# Fitting a nanobody to a polar helical face of a DUF4440 protein

A helical surface rich in carboxylates and amides poses a problem of compensation. These groups are well solvated, so a binder that covers them must replace the water it displaces with hydrogen bonds of its own, while finding nonpolar contact where it can. The site considered here, on a bacterial DUF4440 domain-containing protein, combines such a surface with a neighbouring strand.

Target sequence: MELTQYTDEQLWEIGNALMDNLMQASTEIDHQSHVQDFTQRLSDIVQPEYFERVVKKYQQEKGLFTARTPVDIFRRESSVAFVWKQGFSLAKGEFVAEMVMMKVDGRWLVDHAAVF

Starting nanobody: EVQLVESGGGLVKPGGSLRLSCAASGFTVSRYNMAWFRQAPGKEREFVSAITLFGSIYYADSVKGRFTISRDNAKNSLYLQMNSLRAEDTAVYYCAADSKPSKFPYYLNNADYWGQGTLVTVSS

This is the structural model for those sequences.
């Protein structure tokens, strides 16, 4: 019901803002900013030590995130999933970036984010 | 040394168009979040548009559908195409660059680098 009040353009804008923040914070290895809009469930998974291992590994192997190109948006009953094509500065080819957001107590929070 | 130099401002009639340019030196625009802000006399500086290093584009509600931000990585430049101009668009327009995590529009007001501005006047 609440999702029916949003256009796809509005949802993309929100999703892009959440994803931009968590990716830039990942690039800078800033855990606090990275998880600032995560659900409690995702925050419990993405602890500082785990975050640092993941970031250092992908930066060493692939470099820094570059352009992210929208692919599609998927509306669920109470959440929205996004898929993008993702580039890296030191890796050839296209990678998949995905994110799920949901509204919790009036705030849009990230419940899933991955690049592969 | 980092520099941002805006150009393309001027006098234009309501309903007209204008294209602003921002030439950057000392850094690569594709590695920064880039934005346009504006400040009318007696008002606080306000966000107009941004393009992130990831390619996401944002507009203030007051300019959506009329303004288009773009960048040209080969020329290391940022642009703002302004169409359907109105009197309330009269302001000094600033180019800004920021490397920090993005929480639009808040933290772009604390951008790392700012140009000196270019005046746009929309008048009959």
């Amino acid at each position: 019901m609440e999702l029916t009040q949003y256009t796809d353009e509005q949802l993309w804008e929100i999703g892009n803002a959440l994803m931009d923040n968590l990716m830039q914070a990942s690039t800078e290895i800033d855990h606090q900013s990275h998880v600032q809009d995560f659900t409690q469930r995702l925050s419990d998974i993405v602890q500082p030590e785990y975050f640092e291992r993941v970031v250092k590994k992908y930066q060493q192997e692939k470099g820094l995130f570059t352009a992210r190109t929208p692919v599609d948006i998927f509306r669920r009953e109470s959440s929205v999933a996004f898929v993008w094509k993702q580039g890296f500065s030191l890796a050839k080819g296209e990678f998949v970036a995905e994110m799920v957001m949901m509204k919790v107590d009036g705030r849009w929070l990230v419940d899933h984010a991955a690049v592969f | 040394e980092v520099q941002l130099v805006e150009s393309g401002g001027g006098l234009v009639k309501p309903g007209g168009s204008l294209r602003l340019s921002c030439a950057a030196s000392g850094f690569t625009v594709s590695r920064y979040n880039m934005a346009w802000f504006r400040q009318a006399p007696g008002k606080e500086r306000e966000f107009v548009s941004a393009i992130t290093l990831f390619g996401s584009i944002y507009y203030a509600d007051s300019v959506k559908g009329r303004f288009t931000i773009s960048r040209d990585n080969a020329k290391n430049s940022l642009y703002l195409q302004m169409n359907s101009l109105r009197a309330e668009d009269t302001a000094v327009y600033y180019c800004a660059a920021d490397s920090k995590p993005s929480k639009f529009p808040y933290y772009l007001n604390n951008a790392d680098y700012w140009g000196q501005g270019t005046l746009v006047t929309v008048s009959s």

All structures and effects described here come from computation, not from experiment. Numbering is sequential along each chain and follows no antibody scheme. Residues belong to the binder unless assigned to the target.

At the start, CDR2 lies across the target helix from Glu13 to Gln24 and reaches target Arg68 on the strand. CDR1 and CDR3 meet at target Gln24, and framework Lys64 forms a salt bridge with target Glu13. Each variant is made from, and compared with, the best design so far, called the baseline.

## 1. Positions 31 and 32

Two CDR1 residues change: arginine 31 to glutamate and tyrosine 32 to proline. Arg31 grazes target Leu64, Phe65 and Thr66, while Tyr32 has no persistent contact. The result is a large predicted loss, and the variant cannot be placed reliably on the target. Charge reversal or a proline-distorted loop could be responsible.

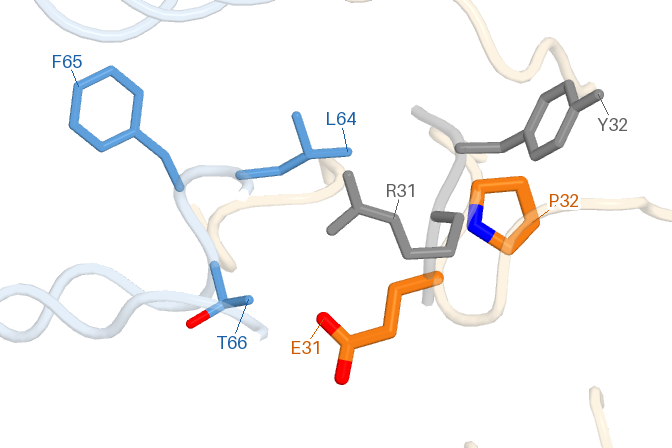
Arginine 31 to glutamate and tyrosine 32 to proline, overlaid on the baseline pose, with old side chains gray, new ones orange and target Leu64, Phe65 and Thr66 blue. The close-ups each come from a single predicted structure, whose polar contacts are dashed; the text goes by what most predictions agree on, which may be fewer bonds.

## 2. Position 104

The substitution is phenylalanine 104 to tyrosine, at a CDR3 position with no settled partner. Predicted binding is essentially unchanged, and the baseline stands. Tyr104 rests against target Ala17, a contact that apparently adds little.

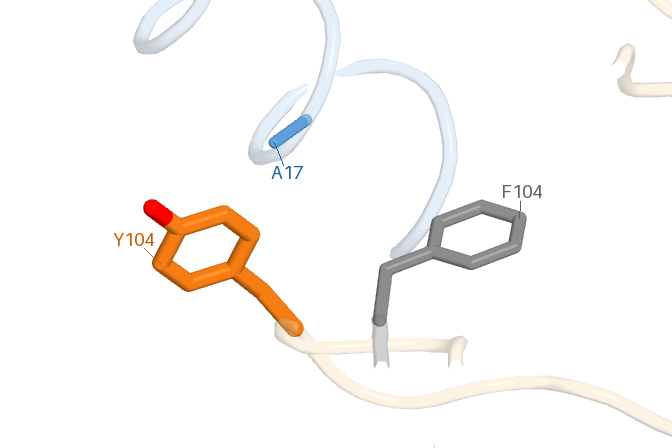
Phenylalanine 104 to tyrosine beside target Ala17, with the old binder overlaid on the new pose.

## 3. Positions 33 and 56

This variant changes asparagine 33 to serine and serine 56 to methionine. Asn33 in CDR1 hydrogen-bonds to target Gln24. Ser56 in CDR2 touches target Asn16 and hydrogen-bonds to target Asp20 and Arg68. The pair is predicted to be very harmful, and no dependable binding geometry emerges. Methionine cannot reproduce the hydroxyl's bonds, and Ser33 may be too short to reach its partner.

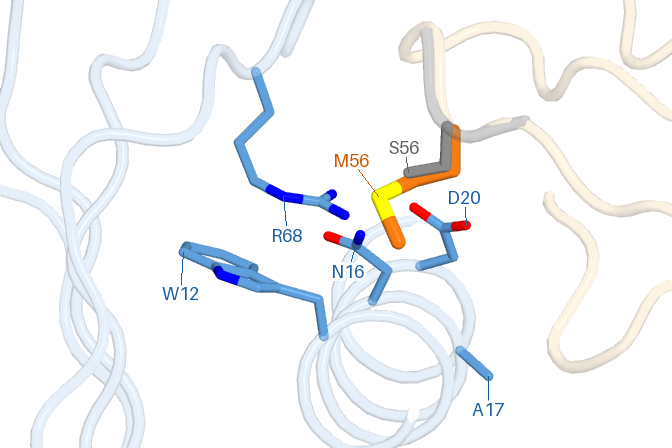
Serine 56 to methionine, overlaid on the baseline pose near target Asn16, Asp20 and Arg68.

## 4. Position 52

Changing threonine 52 to serine removes a methyl group from a CDR2 residue that lies against target Asp20. The predicted effect is positive, and this variant becomes the baseline. Ser52 now hydrogen-bonds to that aspartate, and neighbouring Leu53 settles against target Gln24. Without the methyl, the hydroxyl is probably freer to turn toward the carboxylate.

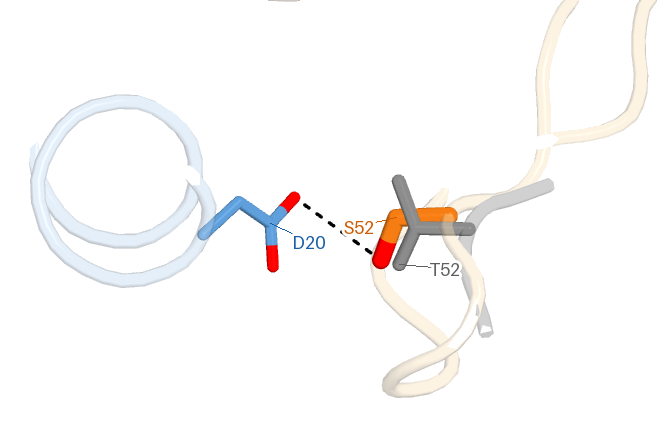
Threonine 52 to serine beside target Asp20.

## 5. Positions 98, 102 and 104

CDR3 receives aspartate 98 to threonine, serine 102 to proline and phenylalanine 104 to tyrosine. Asp98 has no lasting contact, Ser102 brushes target Asn21, and Phe104 now skims target Ala17 and Asp20. There is a predicted gain, and all three substitutions enter the baseline.

Tyr104 packs against target Ile14, Pro101 gains contact with target Asn21, and Pro102 grazes target Ala17 and Asp20. Thr98 remains unengaged. Proline may stiffen the loop in a useful shape, but the credit cannot be assigned to any one substitution.

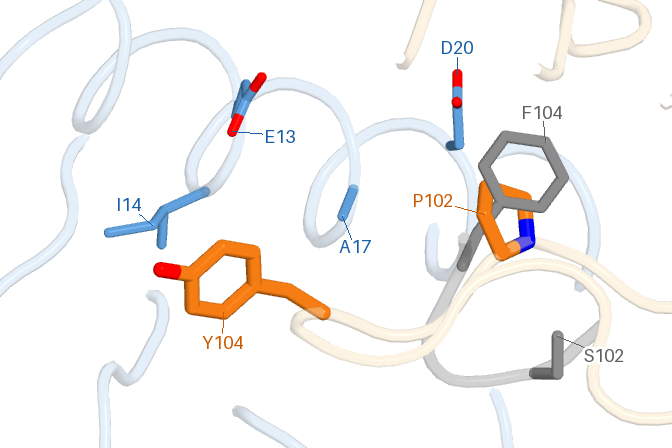
Phenylalanine 104 to tyrosine and serine 102 to proline near target Glu13, Ile14, Ala17 and Asp20, with the old binder overlaid on the new pose.

## 6. Positions 33 and 58

The substitutions are asparagine 33 to tyrosine and tyrosine 58 to leucine. Asn33 bonds to target Gln24. Tyr58 in CDR2 covers target Asn16 and Ala17 and hydrogen-bonds to their backbone and to target Asp20. Predicted binding is sharply reduced.

Tyr33 keeps the bond to target Gln24 and leans on target Asp20, but Leu58 touches only target Glu13, and Leu53 loses its contact. The missing Tyr58 hydroxyl is a likely cause, although bulk at position 33 may contribute.

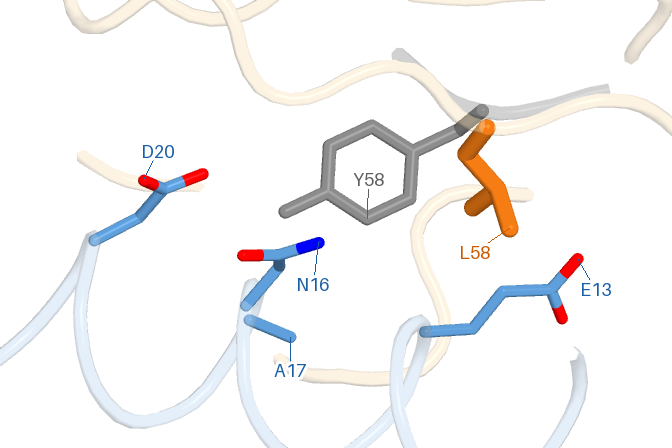
Tyrosine 58 to leucine near target Glu13, Asn16, Ala17 and Asp20.

## 7. Positions 31, 98 and 104

This variant combines arginine 31 to alanine, threonine 98 to glycine and tyrosine 104 to phenylalanine. Arg31 just reaches target Leu64, Thr98 has no regular partner, and Tyr104 lies on target Ile14. A predicted loss follows. Phe104 rests on target Glu13 instead, while Ala31 and Gly98 make no stable contact. The shifted ring or a more flexible loop could account for the cost.

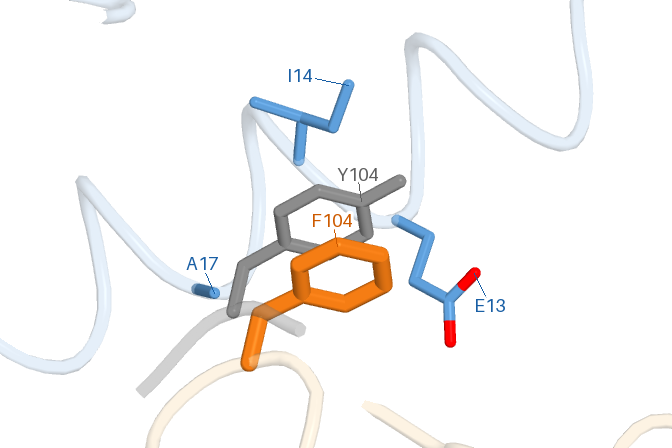
Tyrosine 104 to phenylalanine near target Glu13, Ile14 and Ala17.

## 8. Position 54

In CDR2, the change is phenylalanine 54 to tyrosine. Phe54 nestles among target Asp20, Met23, Gln24, Phe65 and Arg68, and its backbone hydrogen-bonds to that of the arginine. The substitution is predicted to be harmless but brings no clear gain, so it is not kept. Tyr54 preserves these contacts and adds a bond to the backbone of target Gln24, while Leu53 loses touch with that residue. The new bond may only repay the cost of desolvating the hydroxyl.

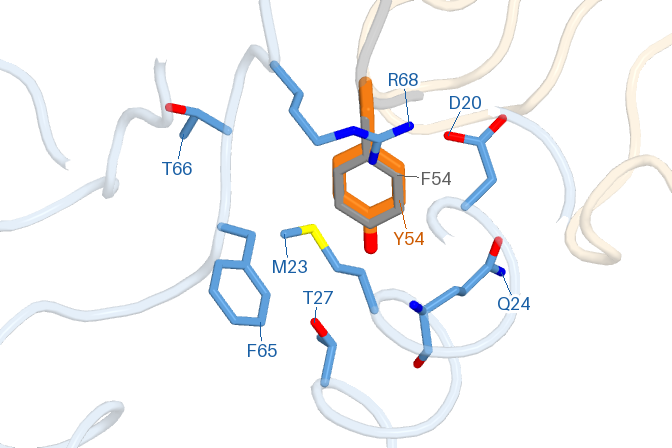
Phenylalanine 54 to tyrosine among target Asp20, Met23, Gln24, Phe65 and Arg68.

## 9. Positions 31 and 56

Here arginine 31 to glycine accompanies serine 56 to lysine. Arg31 grazes target Leu64, whereas Ser56 sits against target Asn16 and bridges target Asp20 and Arg68. The predicted effect is strongly negative, with no trustworthy pose. Lysine might seem to suit an aspartate, but it probably crowds the space and may be repelled by the target arginine. Gly31 could also loosen CDR1.

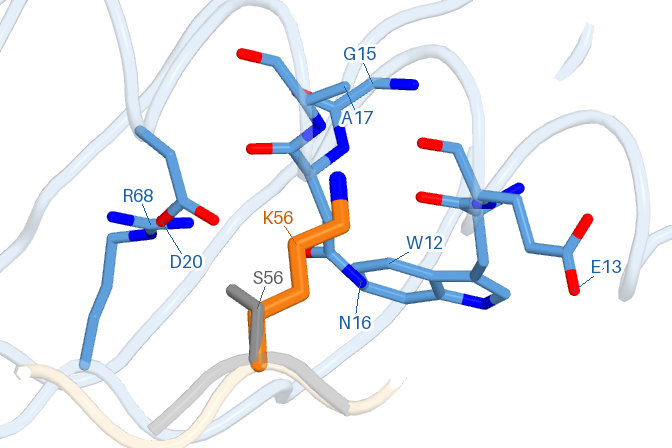
Serine 56 to lysine, overlaid on the baseline pose near target Asn16, Asp20 and Arg68.

## 10. Positions 58, 102 and 104

The changes are tyrosine 58 to arginine, proline 102 to arginine and tyrosine 104 to asparagine. Tyr58 bonds to target Asn16, Ala17 and Asp20, Pro102 skims the latter two, and Tyr104 contacts target Ile14. The predicted loss is large.

Arg58 forms a salt bridge with target Glu13. Arg102 forms another with target Glu28 and also engages target Gln24 and Ala25. However, the binder shifts: Asn104 finds no partner, Asn33 and Ser99 lose their bonds to target Gln24, and Phe54 leaves target Phe65. The new ion pairs appear to be poor compensation for the original fit.

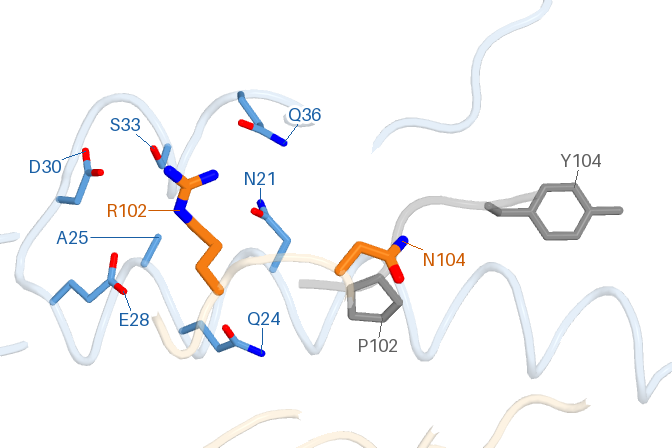
Proline 102 to arginine and tyrosine 104 to asparagine near target Asn21, Gln24, Ala25 and Glu28, with the old binder overlaid on the new pose.

## 11. Positions 99 and 104

Within CDR3, serine 99 to tyrosine is paired with tyrosine 104 to glycine. Ser99 bonds through its backbone to target Gln24, and Tyr104 covers target Ile14. Predicted binding is reduced. Tyr99 retains the backbone bond and adds contact with target Glu28, but Gly104 only brushes target Ala17. Losing the ring at position 104 plausibly outweighs anything gained at 99.

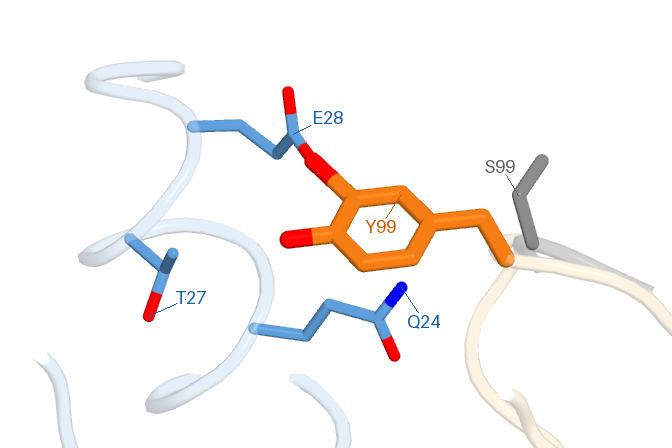
Serine 99 to tyrosine near target Gln24, Thr27 and Glu28.

## 12. Positions 32 and 54

This variant joins tyrosine 32 to isoleucine with phenylalanine 54 to tyrosine. Tyr32 has no persistent contact, while Phe54 sits between the target helix and target Phe65 and Arg68. The combination is predicted to be helpful and becomes the baseline.

Tyr54 again bonds to the backbone of target Gln24. Leu53 and Pro101 leave that residue, and Pro101 meets target Asp20. Since Tyr54 alone is neutral, Ile32 is implicated, but it has no steady contact to explain the gain. An effect on loop shape is possible.

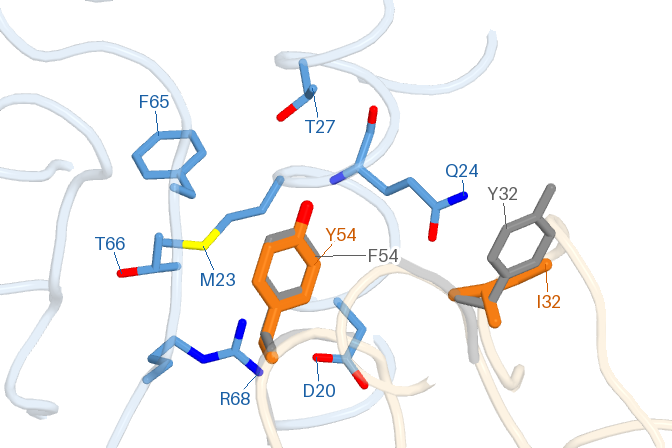
Phenylalanine 54 to tyrosine and tyrosine 32 to isoleucine, with target Asp20, Met23, Gln24, Phe65 and Arg68.

## 13. Positions 54, 99 and 107

The substitutions are tyrosine 54 to arginine, serine 99 to histidine and tyrosine 107 to lysine. Tyr54 fills the niche by target Met23 and Phe65, the Ser99 backbone bonds to target Gln24, and Tyr107 in CDR3 hydrogen-bonds to target Glu13. Predicted binding is greatly reduced, and the binder's placement becomes uncertain. A flexible cation beside target Arg68 is probably a poor replacement for a ring, though the other changes may share the blame.

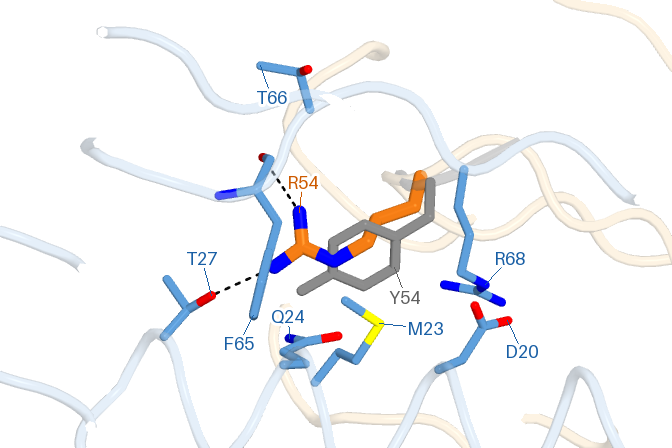
Tyrosine 54 to arginine among target Asp20, Met23, Gln24, Phe65 and Arg68.

## 14. Positions 54, 58 and 107

Three tyrosines change: tyrosine 54 to histidine, tyrosine 58 to isoleucine and tyrosine 107 to asparagine. Tyr54 spans the gap from the helix to target Phe65, Tyr58 bonds to target Asn16, Ala17 and Asp20, and Tyr107 bonds to target Glu13. Together the substitutions are predicted to be very harmful.

His54 stays in the niche but loses target Phe65 and the bond to target Gln24. Ile58 touches only target Glu13, and Asn107 disengages. Gains elsewhere, including a salt bridge from Lys64 to target Glu9, seem unable to replace the lost packing and hydroxyl bonds.

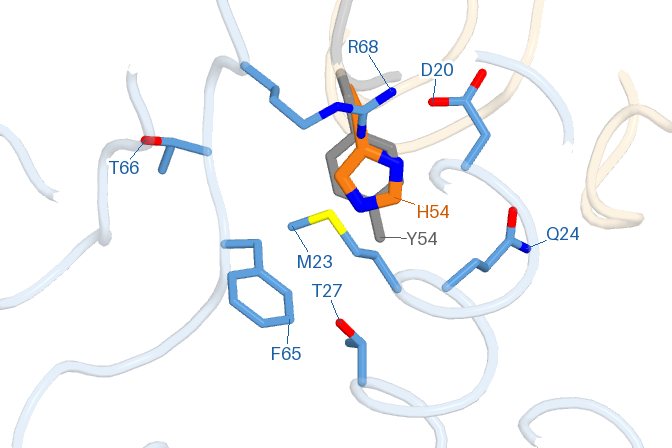
Tyrosine 54 to histidine among target Asp20, Met23, Gln24, Phe65 and Arg68.

## 15. Positions 52 and 101

Serine 52 to arginine and proline 101 to histidine both alter partners of target Asp20. Ser52 hydrogen-bonds to it, and Pro101 lies against it and target Asn21. The outcome is a large predicted loss, without a reliable pose. Both replacements are larger, so crowding against the helix is a reasonable inference, despite arginine's complementary charge.

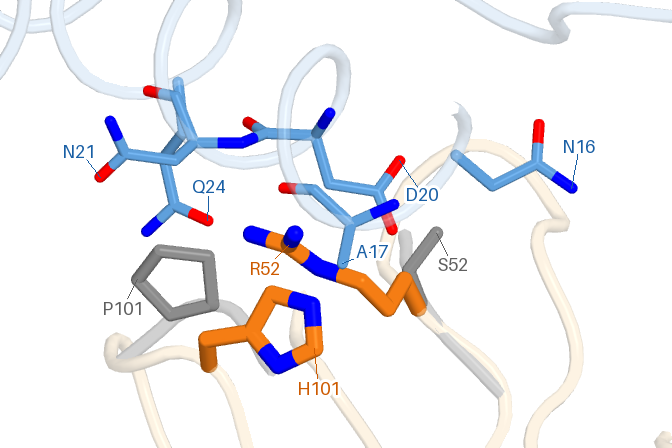
Proline 101 to histidine and serine 52 to arginine, overlaid on the baseline pose near target Asp20, Asn21 and Gln24.

## 16. Position 54

Reverting tyrosine 54 to phenylalanine removes the hydroxyl that bonds to the backbone of target Gln24. The predicted effect is about neutral, and the baseline keeps Tyr54. Phe54 holds the other contacts, while Leu53 and Pro101 return to target Gln24 and Pro101 leaves target Asp20. The ring thus appears to matter more than its hydroxyl, which supports Ile32 as the source of the gain in variant 12.

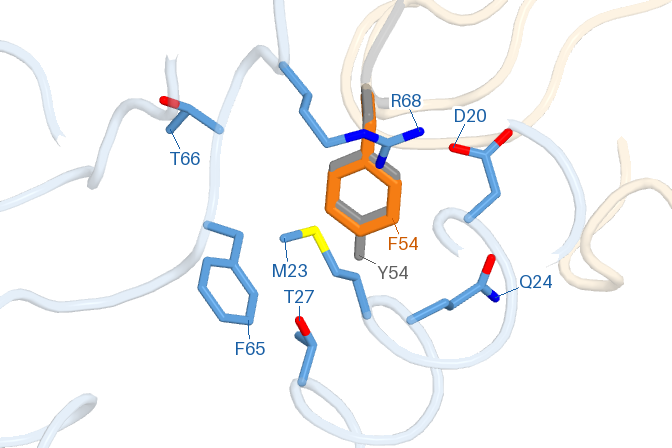
Tyrosine 54 to phenylalanine among target Asp20, Met23, Gln24, Phe65 and Arg68.

## 17. Positions 54 and 101

This variant carries tyrosine 54 to lysine and proline 101 to leucine. Tyr54 occupies the niche by target Met23, Phe65 and Arg68, and Pro101 rests on target Asp20 and Asn21. The predicted effect is strongly negative, and no convincing arrangement of the complex is found. Lysine lacks the ring's flat surface and leucine lacks proline's backbone constraint, so either could undo the fit.

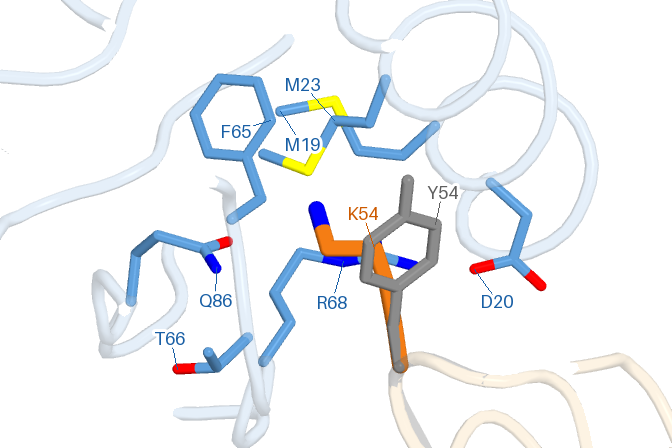
Tyrosine 54 to lysine, overlaid on the baseline pose near target Asp20, Met23, Phe65 and Arg68.

## 18. Position 102

The single change is proline 102 to tyrosine, at a residue in glancing contact with target Ala17 and Asp20. It is predicted to be harmful. Tyr102 merely brushes target Asn21, Pro101 trades target Asp20 for target Gln24, and Tyr58 loses its packing against target Asn16. Pro102 therefore probably acts by shaping the loop and positioning its neighbours.

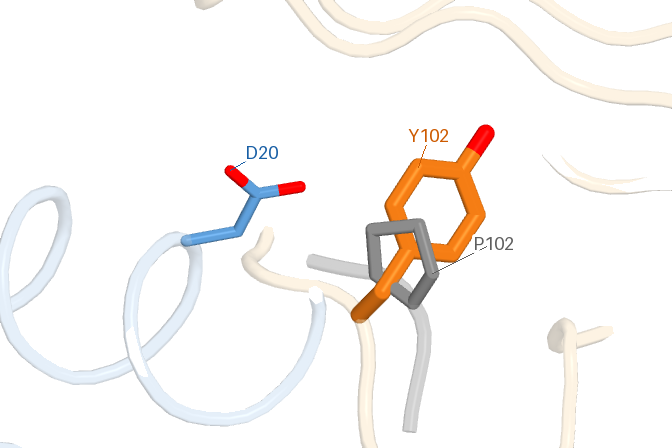
Proline 102 to tyrosine near target Asp20.

## The resulting design and what the target favors

Variant 12 is the best design overall, with predicted binding much improved over the start. It carries tyrosine 32 to isoleucine, threonine 52 to serine, phenylalanine 54 to tyrosine, aspartate 98 to threonine, serine 102 to proline and phenylalanine 104 to tyrosine. Its interface is modelled with confidence.

Final sequence: EVQLVESGGGLVKPGGSLRLSCAASGFTVSRINMAWFRQAPGKEREFVSAISLYGSIYYADSVKGRFTISRDNAKNSLYLQMNSLRAEDTAVYYCAATSKPPKYPYYLNNADYWGQGTLVTVSS

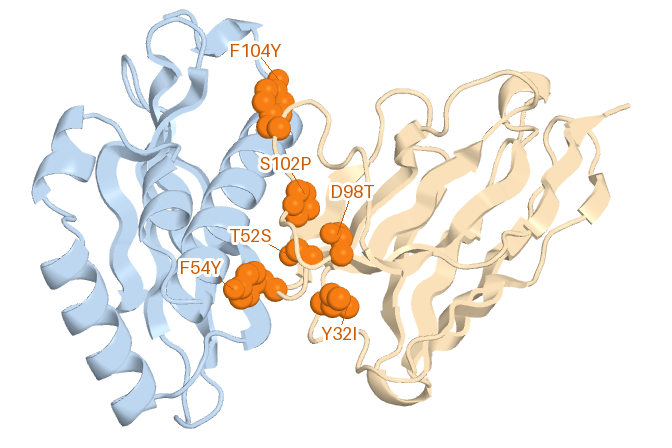
The whole final complex, with the target pale blue, the binder pale orange and side chains that differ from the start as orange spheres.

The predictions favor a CDR2 that surrounds target Asp20 with neutral hydroxyls: small serines at 52 and 56, and a tyrosine at 58 that also lies along the helix. At position 54 they favor phenylalanine or tyrosine about equally, with the ring against target Met23 and Phe65 and the backbone paired with target Arg68.

Around this core, Asn33 and the Ser99 backbone hold target Gln24, while Lys64 and Tyr107 engage target Glu13. Tyr104 covers target Ile14 and Trp108, and Pro101 fits against target Asp20 and Asn21. Pro102 and, by inference, Ile32 are favored despite making little or no contact, perhaps because they set loop shape.

The predictions disfavor long or charged side chains at 52 and 56, cations at 54, replacement of Tyr58 or either CDR3 proline, and removal of the ring at 104. Most of these warnings rest on combined substitutions, so individual costs remain uncertain. Although the helix is acidic, every variant that introduces lysine or arginine shows a large predicted loss, which suggests that this site rewards close fit and well-placed hydrogen bonds more than added positive charge.